# A minibinder for a Limnoraphis robusta NYN domain

The target is an NYN domain-containing protein from Limnoraphis robusta.

Target sequence: MKTNRRVLILADSDNTFLSAQSFNRKVDWLQIRDYLADSNEGRELIEMVIYVGLPPARERFIEQRKTKEKFIYWAKSNGFLVVPKEGKAKGEDFETNIDIVMAMDAIELALEVRPDIVVLVTGDSDFAYLAEKLRRRGIRVECFG

Starting binder sequence: EYILELIIFFGKSADEEKARSIVRSIVDHLSKKYPVSSRLERDPNGNLIGYIYIDVDRKNSRQ

Computed backbone of the complex, before any changes:
């Protein structure tokens, strides 16, 4: 009998590609949380933290910033733990990539929570690939259909 | 014994030198207190993935 794997996931929402249909991003987040938080399938999600990069409060980023703030409001309203991170100007653009700060937060949280696995998603990874990786580490999923 | 596994998905387009620097910084920080090992790999799908293993219950000596 296998014990459940306890998993903590920290994801940079800016770089994570959930599906080819970007307008379905909210549905993808809910589906992934429900998929990962099913202890009857031999897995246990402790927490999923969504890091959201906010463009700097400058005129040329107003539209992008409003879109991000709407997403943050939605995510908090749906019970996600959300960590906003202010972007830094970089020439005519900005940078909000999760980096060493996110990694250090993960370590500090792991020492308090003691999960088996901490997953940081900092690049253009998709959640289908993430789910497959977690499945291979003892999280089992039955196919329907 | 408690071995914490930290997995970092940098993705397909990740700057390998930046990713290596991030892993090195984490390892340097943790090695002051815990036995730590790490590796960085690019899998067959092209994803850059970092693995860091921390023996949380066995602290490095400060003698």
């Amino acid at each position: 009998m296998k014990t459940n794997r306890r998993v903590l996931i920290l994801a940079d929402s800016d770089n994570t590609f959930l599906s080819a249909q970007s307008f379905n991003r909210k549905v993808d987040w809910l589906q992934i949380r429900d998929y990962l938080a099913d202890s009857n399938e031999g897995r246990e999600l402790i927490e999923m933290v969504i890091y959201v990069g906010l463009p700097p409060a400058r005129e040329r980023f107003i539209e992008q910033r409003k879109t991000k703030e709407k997403f943050i409001y939605w995510a908090k309203s749906n019970g996600f733990l959300v960590v906003p991170k202010e972007g830094k100007a970089k020439g005519e653009d900005f940078e909000t990539n999760i980096d060493i700060v996110m990694a250090m937060d993960a370590i500090e949280l792991a020492l308090e929570v003691r999960p088996d696995i901490v997953v940081l998603v900092t690049g253009d990874s998709d959640f289908a690939y993430l789910a497959e990786k977690l499945r291979r580490r003892g999280i089992r999923v039955e196919c329907f259909g | 014994e408690y071995i914490l596994e930290l997995i970092i998905f940098f993705g397909k387009s990740a700057d390998e030198e930046k990713a290596r620097s991030i892993v090195r910084s984490i390892v340097d920080h943790l090695s002051k207190k815990y036995p730590v090992s790490s590796r960085l790999e690019r899998d067959p799908n092209g994803n850059l993935i970092g693995y860091i293993y921390i023996d949380v219950d066995r602290k490095n000596s400060r003698q």

Every structure here, and every gain, loss or lack of change, is computed rather than measured.

1. With S13R and S25K, the first variant comes out behind the starting design in the prediction. The binder's Ser13, in a loop, hydrogen-bonds to target Asp124, while Ser25 on its first helix only grazes target Ile100 and Met104. With long, positive side chains at both sites, the binder cannot be placed reliably, and either mutation could be responsible. The starting sequence remains the working design.

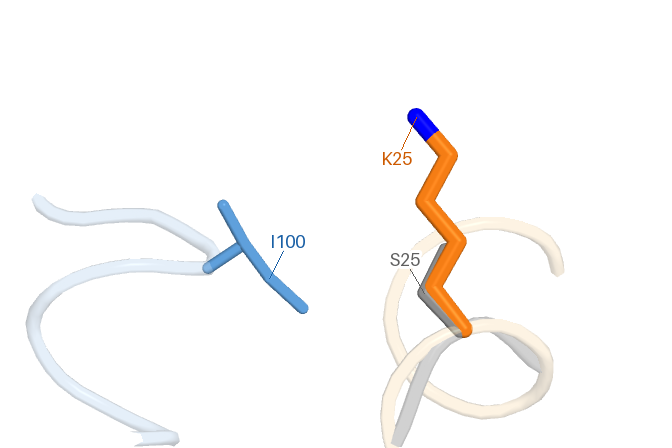
S25K near target Ile100, overlaid on the starting pose, with the old side chain gray, the new one orange and the target blue. Only one of the repeated predictions is pictured each time, with dashes for its possible hydrogen bonds; the text counts only contacts that most of the models share.

2. I7Q and V56L together are predicted to improve binding. On the binder's first strand, Ile7 lies against target Ile117 and Arg137. Gln7 keeps the Ile117 contact and the backbone pairing with target Val118 and Leu120, and adds packing with Val119 and a hydrogen bond to Arg43. In a binder loop, the longer Leu56 reaches target Ile107 as well as Leu111, which valine already touched. The pose also shifts: binder Glu5 trades its salt bridge with target Arg137 for one with Arg5, and binder Phe9 loses target Val119 and Thr122. The new hydrogen bond and wider hydrophobic contact may both help, and both mutations enter the working design.

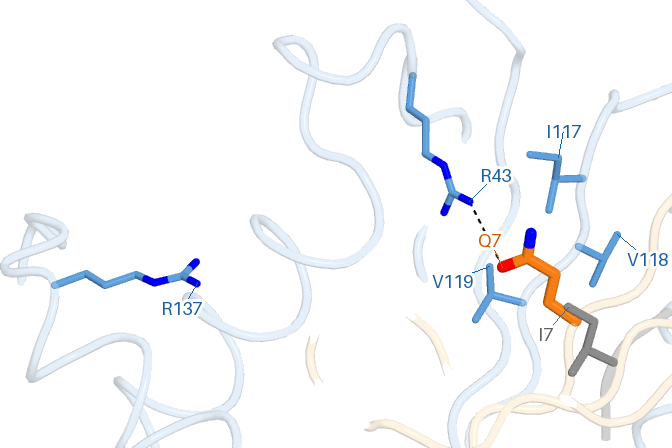
I7Q with target Arg43, Ile117, Val118, Val119 and Arg137.

3. Predicted affinity decreases sharply with Q7E alone. Binder Gln7 hydrogen-bonds to target Arg43, so a glutamate of similar shape might be expected to make a salt bridge, yet no dependable pose emerges. Placing a charge beside target Ile117 and Val119 may carry a cost in this particular design, but the contacts do not settle it.

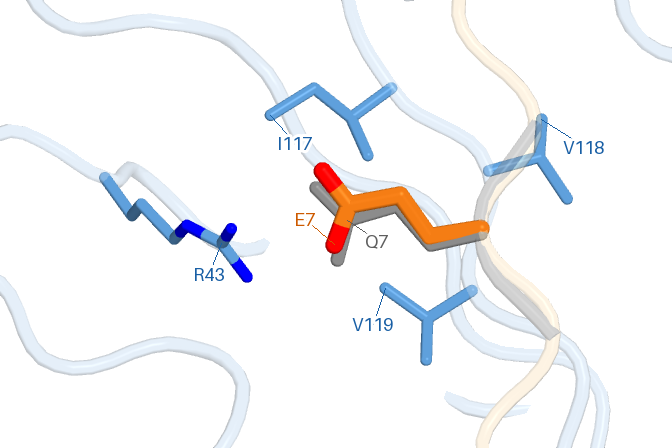
Q7E overlaid on the working design's pose, with target Arg43, Ile117, Val118 and Val119.

4. The variant carrying E5F and L56N falls far behind in the prediction. Phenylalanine cannot replace the salt bridge from Glu5, on the binder's first strand, to target Arg5. Asparagine puts a polar amide where binder Leu56 meets the hydrophobic target residues Ile107 and Leu111. Both look like poor chemical matches, but the pose is uncertain and their effects cannot be separated.

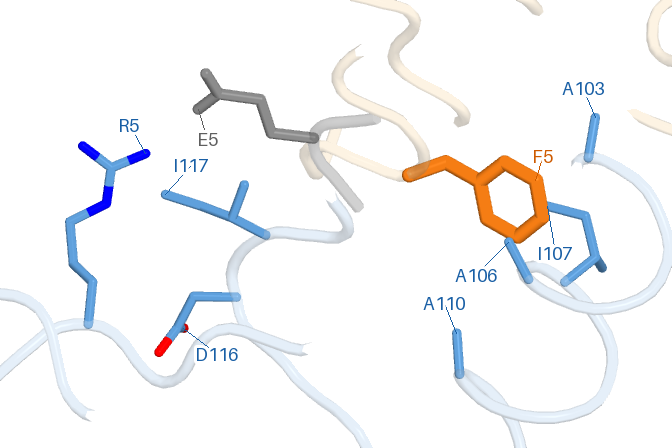
E5F superposed on the earlier pose, with target residues including Arg5, Asp116 and Ile117.

5. Combining F10N with L56M is predicted to impair binding severely. Phe10, on the binder's first strand, pairs with target Asp126 through its backbone. Asparagine could keep that bond in principle, although it is less inclined to form a strand. Methionine at binder position 56 stays hydrophobic but offers target Ile107 and Leu111 a more flexible partner. With no trustworthy placement, both explanations remain conjecture.

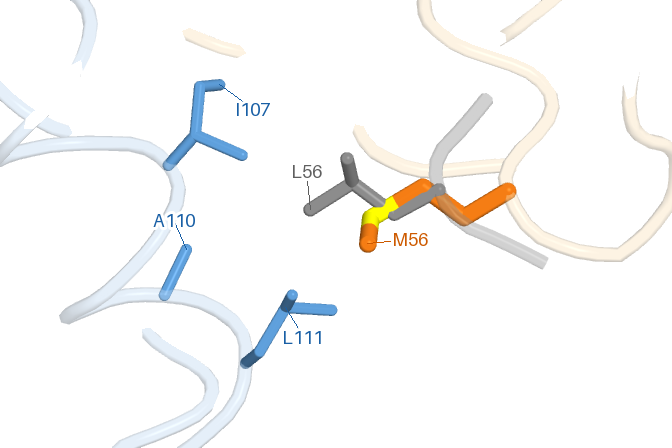
L56M laid over the working design's pose, beside target Ile107, Ala110 and Leu111.

6. For Y2F with E5N, predicted affinity is much lower. Tyr2, in the binder's N-terminal loop, rests against target Arg114 and Pro115 and hydrogen-bonds to the Pro115 backbone. Phenylalanine keeps the ring but lacks the hydroxyl for that bond, while Asn5 lacks the charge that pairs with target Arg5. Removing two neighbouring polar anchors may be why the model no longer settles on a binding mode.

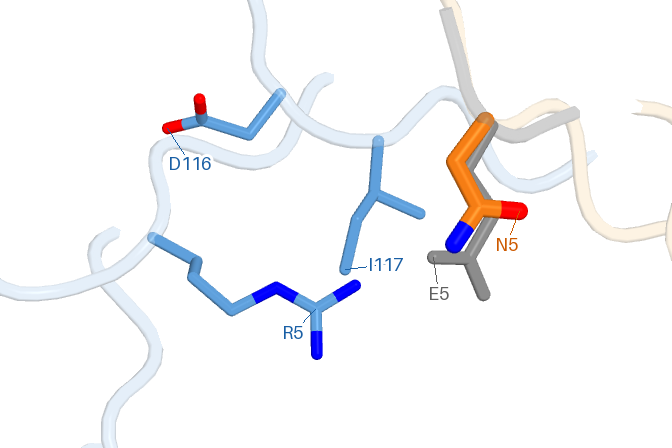
E5N on the earlier pose, with target Arg5, Asp116 and Ile117.

7. Q7R and H29I bring a large decrease in predicted affinity. Arginine at binder position 7 puts a positive charge where glutamine hydrogen-bonds to target Arg43, so repulsion is plausible. On the binder's first helix, His29 contacts target Met104, and isoleucine replaces its flat ring with a branched chain. The modelled complex is too uncertain to show which matters more.

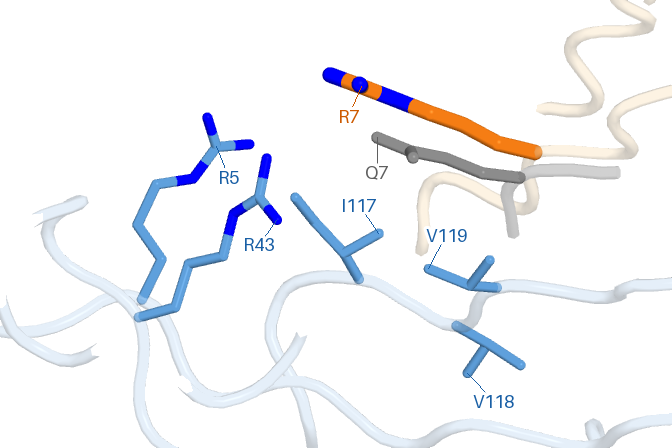
Q7R among target Arg5, Arg43, Ile117, Val118 and Val119.

8. E5D paired with Q7E comes out far behind in the prediction. Aspartate keeps the charge of binder Glu5 but is one carbon shorter, and may not reach target Arg5. Binder Glu7 again replaces the amide facing target Arg43, and again the pose is unresolved. Since Q7E alone already does badly in this background, we learn little about aspartate itself.

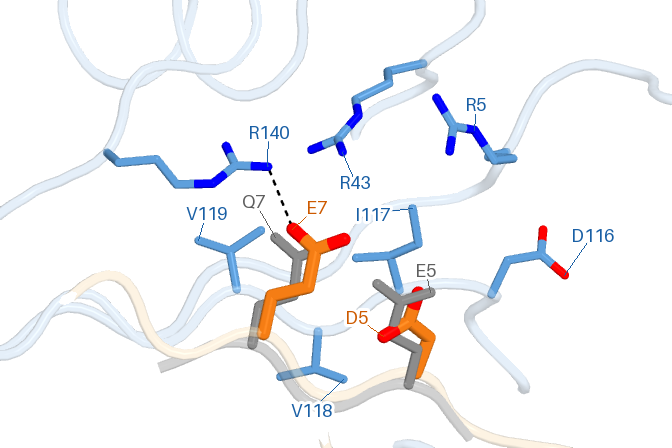
Q7E and E5D, with target residues including Arg5, Arg43, Asp116 and Ile117.

9. On its own, S25K is predicted to impair binding greatly. Ser25 on the binder's first helix makes only glancing contact with target Ile100, so there is little to lose, and lysine is usually comfortable in a helix. Nevertheless, the variant has no well-defined position on the target. The contacts do not explain this result.

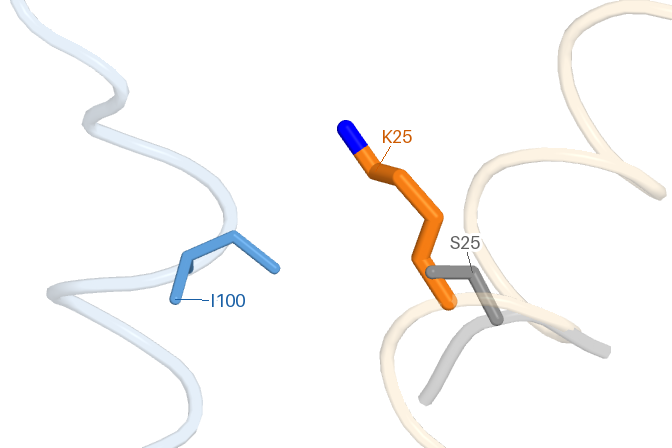
S25K next to target Ile100.

10. Predicted affinity is far lower with Y2D and I22N. Aspartate removes the binder ring that lies against target Arg114 and Pro115. Ile22, on the binder's first helix, only brushes target Asp124, but a polar asparagine there could weaken the helix or its packing within the binder. There is no reliable pose against which to check either idea.

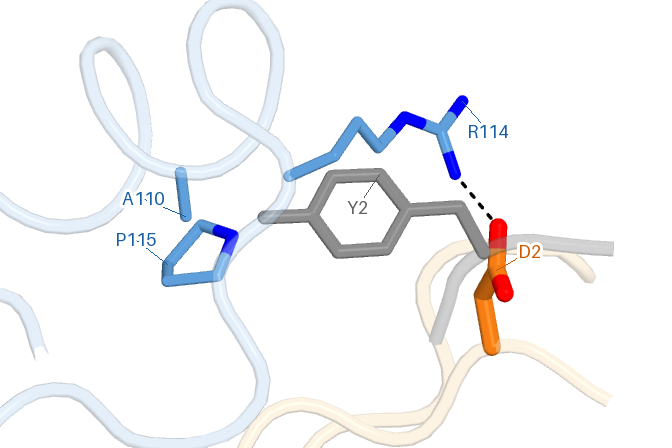
Y2D with target Ala110, Arg114 and Pro115.

11. E5R and L6F leave the variant far behind the working design in the prediction. The first reverses the charge facing target Arg5. The second puts a bulky ring where binder Leu6 fits against target Val118 and Leu120. Repulsion or crowding could disturb the pairing of the binder's first strand, although the new arrangement cannot be established.

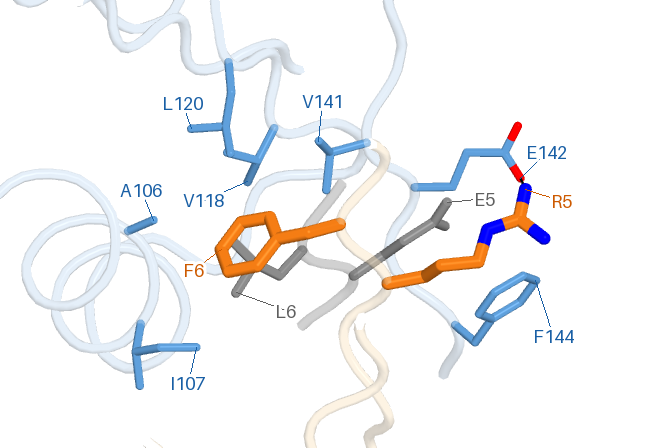
L6F and E5R, with target residues including Ile107, Val118, Leu120 and Glu142.

12. Predicted affinity increases with S25K and P44K. Pro44, in a binder loop, has no lasting contact with the target, whereas Lys44 forms a salt bridge with target Glu41. Binder Lys25 now packs against target Ile100, presumably through its hydrocarbon stem. Elsewhere, binder Ile54 gains target Ile107 and binder Ile26 loses target Ala103. This variant differs from variant 9 only by P44K, so that mutation accounts for the recovery, plausibly through the salt bridge. Whether Lys25 adds anything is unresolved, but both lysines are carried forward.

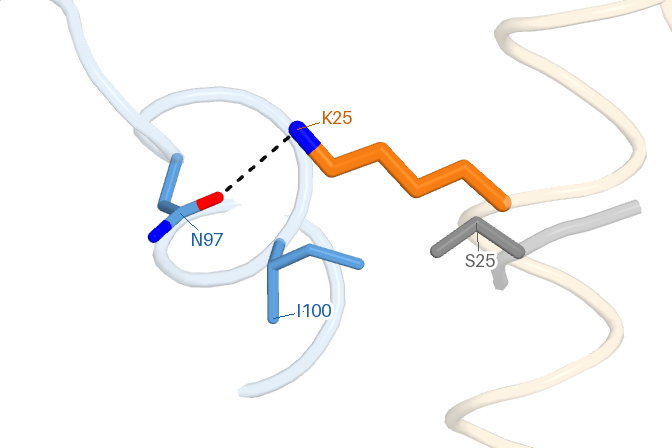
S25K with target Asn97 and Ile100.

13. I26L together with K44P is predicted to impair binding strongly. Restoring proline to the binder loop removes the salt bridge to target Glu41, while leucine reshapes a helix side chain that touches target Ile100. The pose becomes indeterminate, as in variant 9, which also combines Lys25 with Pro44. Losing Lys44 could therefore be sufficient, and I26L cannot be judged separately.

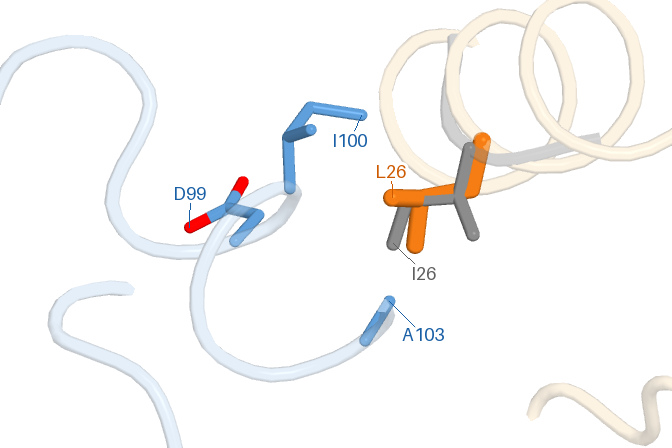
I26L overlaid on the working design's pose, near target Asp99, Ile100 and Ala103.

14. The single mutation I54V comes out ahead in the prediction. On the binder's third strand, valine keeps isoleucine's contact with target Ile107 despite having one carbon fewer, and binder Ile26 regains target Ala103. The smaller side chain may let the binder's helix settle more snugly against the target's. Val54 joins the working design.

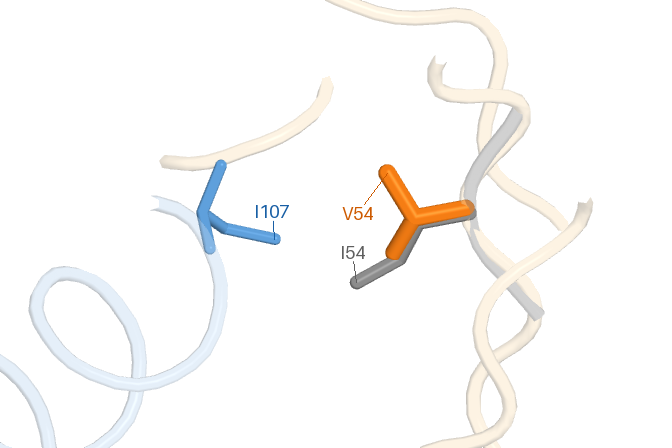
I54V beside target Ile107.

15. With L6M and L56F, predicted affinity decreases steeply. Binder position 6 exchanges its contact with target Val118 for one with Leu120, and binder Phe56 reaches target Ala110 in addition to Ile107 and Leu111. Binder Phe9 also gains target Leu130, but the salt bridge from binder Lys44 to target Glu41 disappears. The new side chains may nudge the binder out of its preferred seating, at a cost the extra hydrophobic contact does not repay.

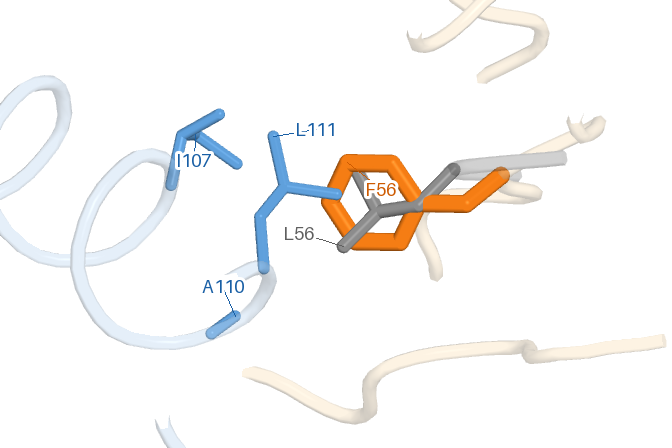
L56F with target Ile107, Ala110 and Leu111.

16. Y2W gives much lower predicted affinity. Binder Tyr2 sits against target Ala110 and Arg114 and hydrogen-bonds to the backbone of Pro115. Tryptophan is still aromatic, but it is larger and has no hydroxyl, and the variant cannot be positioned with any certainty. This isolated change suggests that the site depends on tyrosine's size, its hydrogen bond, or both.

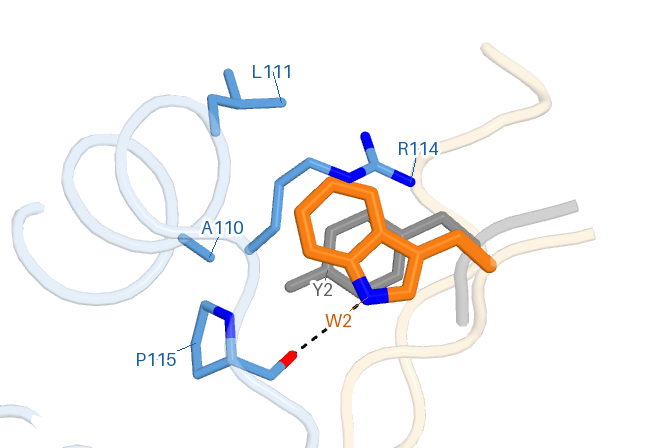
Y2W superposed on the earlier pose, with target Ala110, Leu111, Arg114 and Pro115.

17. Q7E with K12F leaves predicted affinity about unchanged. Binder Glu7 keeps glutamine's packing and backbone pairing and forms a salt bridge with target Arg43. In a binder loop, Phe12 lies against target Tyr129, as lysine did. Gains elsewhere, including binder Glu5 pairing with target Asp116, may offset losses such as binder Phe9 leaving target Tyr35. Glutamate is thus tolerated here, unlike in variant 3, perhaps because of Phe12 or the mutations adopted since. Neither mutation is kept.

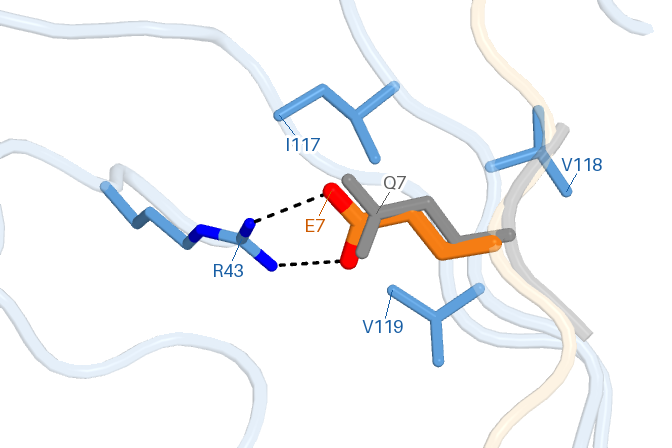
Q7E with target Arg43, Ile117, Val118 and Val119.

The best design overall is variant 14, which carries I7Q, S25K, P44K, I54V and V56L. It comes out far ahead of the start in the prediction, and its interface is modelled with confidence.

Final binder sequence: EYILELQIFFGKSADEEKARSIVRKIVDHLSKKYPVSSRLERDKNGNLIGYIYVDLDRKNSRQ

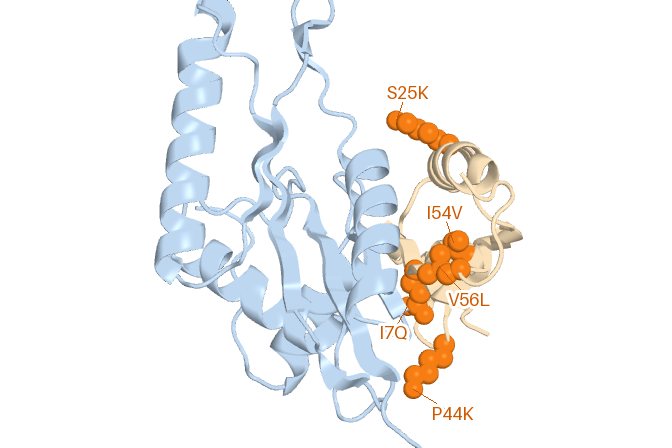
The whole final complex, with the target pale blue, the binder pale orange and the side chains that differ from the start as orange spheres.

The predictions favor a binder whose first strand pairs with the target's backbone, through Glu5, Gln7 and Phe9 to target Val118 and Leu120, and through Phe10 to target Asp126. Hydrophobic side chains support this pairing: binder Leu4, Leu6 and Ile8 cover target Val118 and Leu120, and binder Phe9 meets target Tyr35, Leu36 and Phe127.

Alongside, the target helix bearing Ala103, Ile107 and Leu111 appears to suit aliphatic side chains of moderate size, supplied by binder Ile26, Leu30, Val54 and Leu56. Fit seems to count for more than bulk, since valine is preferred to isoleucine at position 54.

The favored polar anchors are binder Tyr2 at the backbone of target Pro115, glutamine at position 7 facing target Arg43, and lysine at position 44 facing target Glu41. Binder Lys25 reaches target Asp99 and Ile100 in the final model, but fares well only when Lys44 is present. Glutamate at position 7 also depends on context, and appears at best in a variant that breaks even.

The predictions argue against tryptophan at binder position 2 and against Lys25 combined with Pro44. They also discourage other replacements of Tyr2, changes to Glu5, Leu6 or Leu56, and arginine at position 7, although that evidence comes entirely from paired mutations.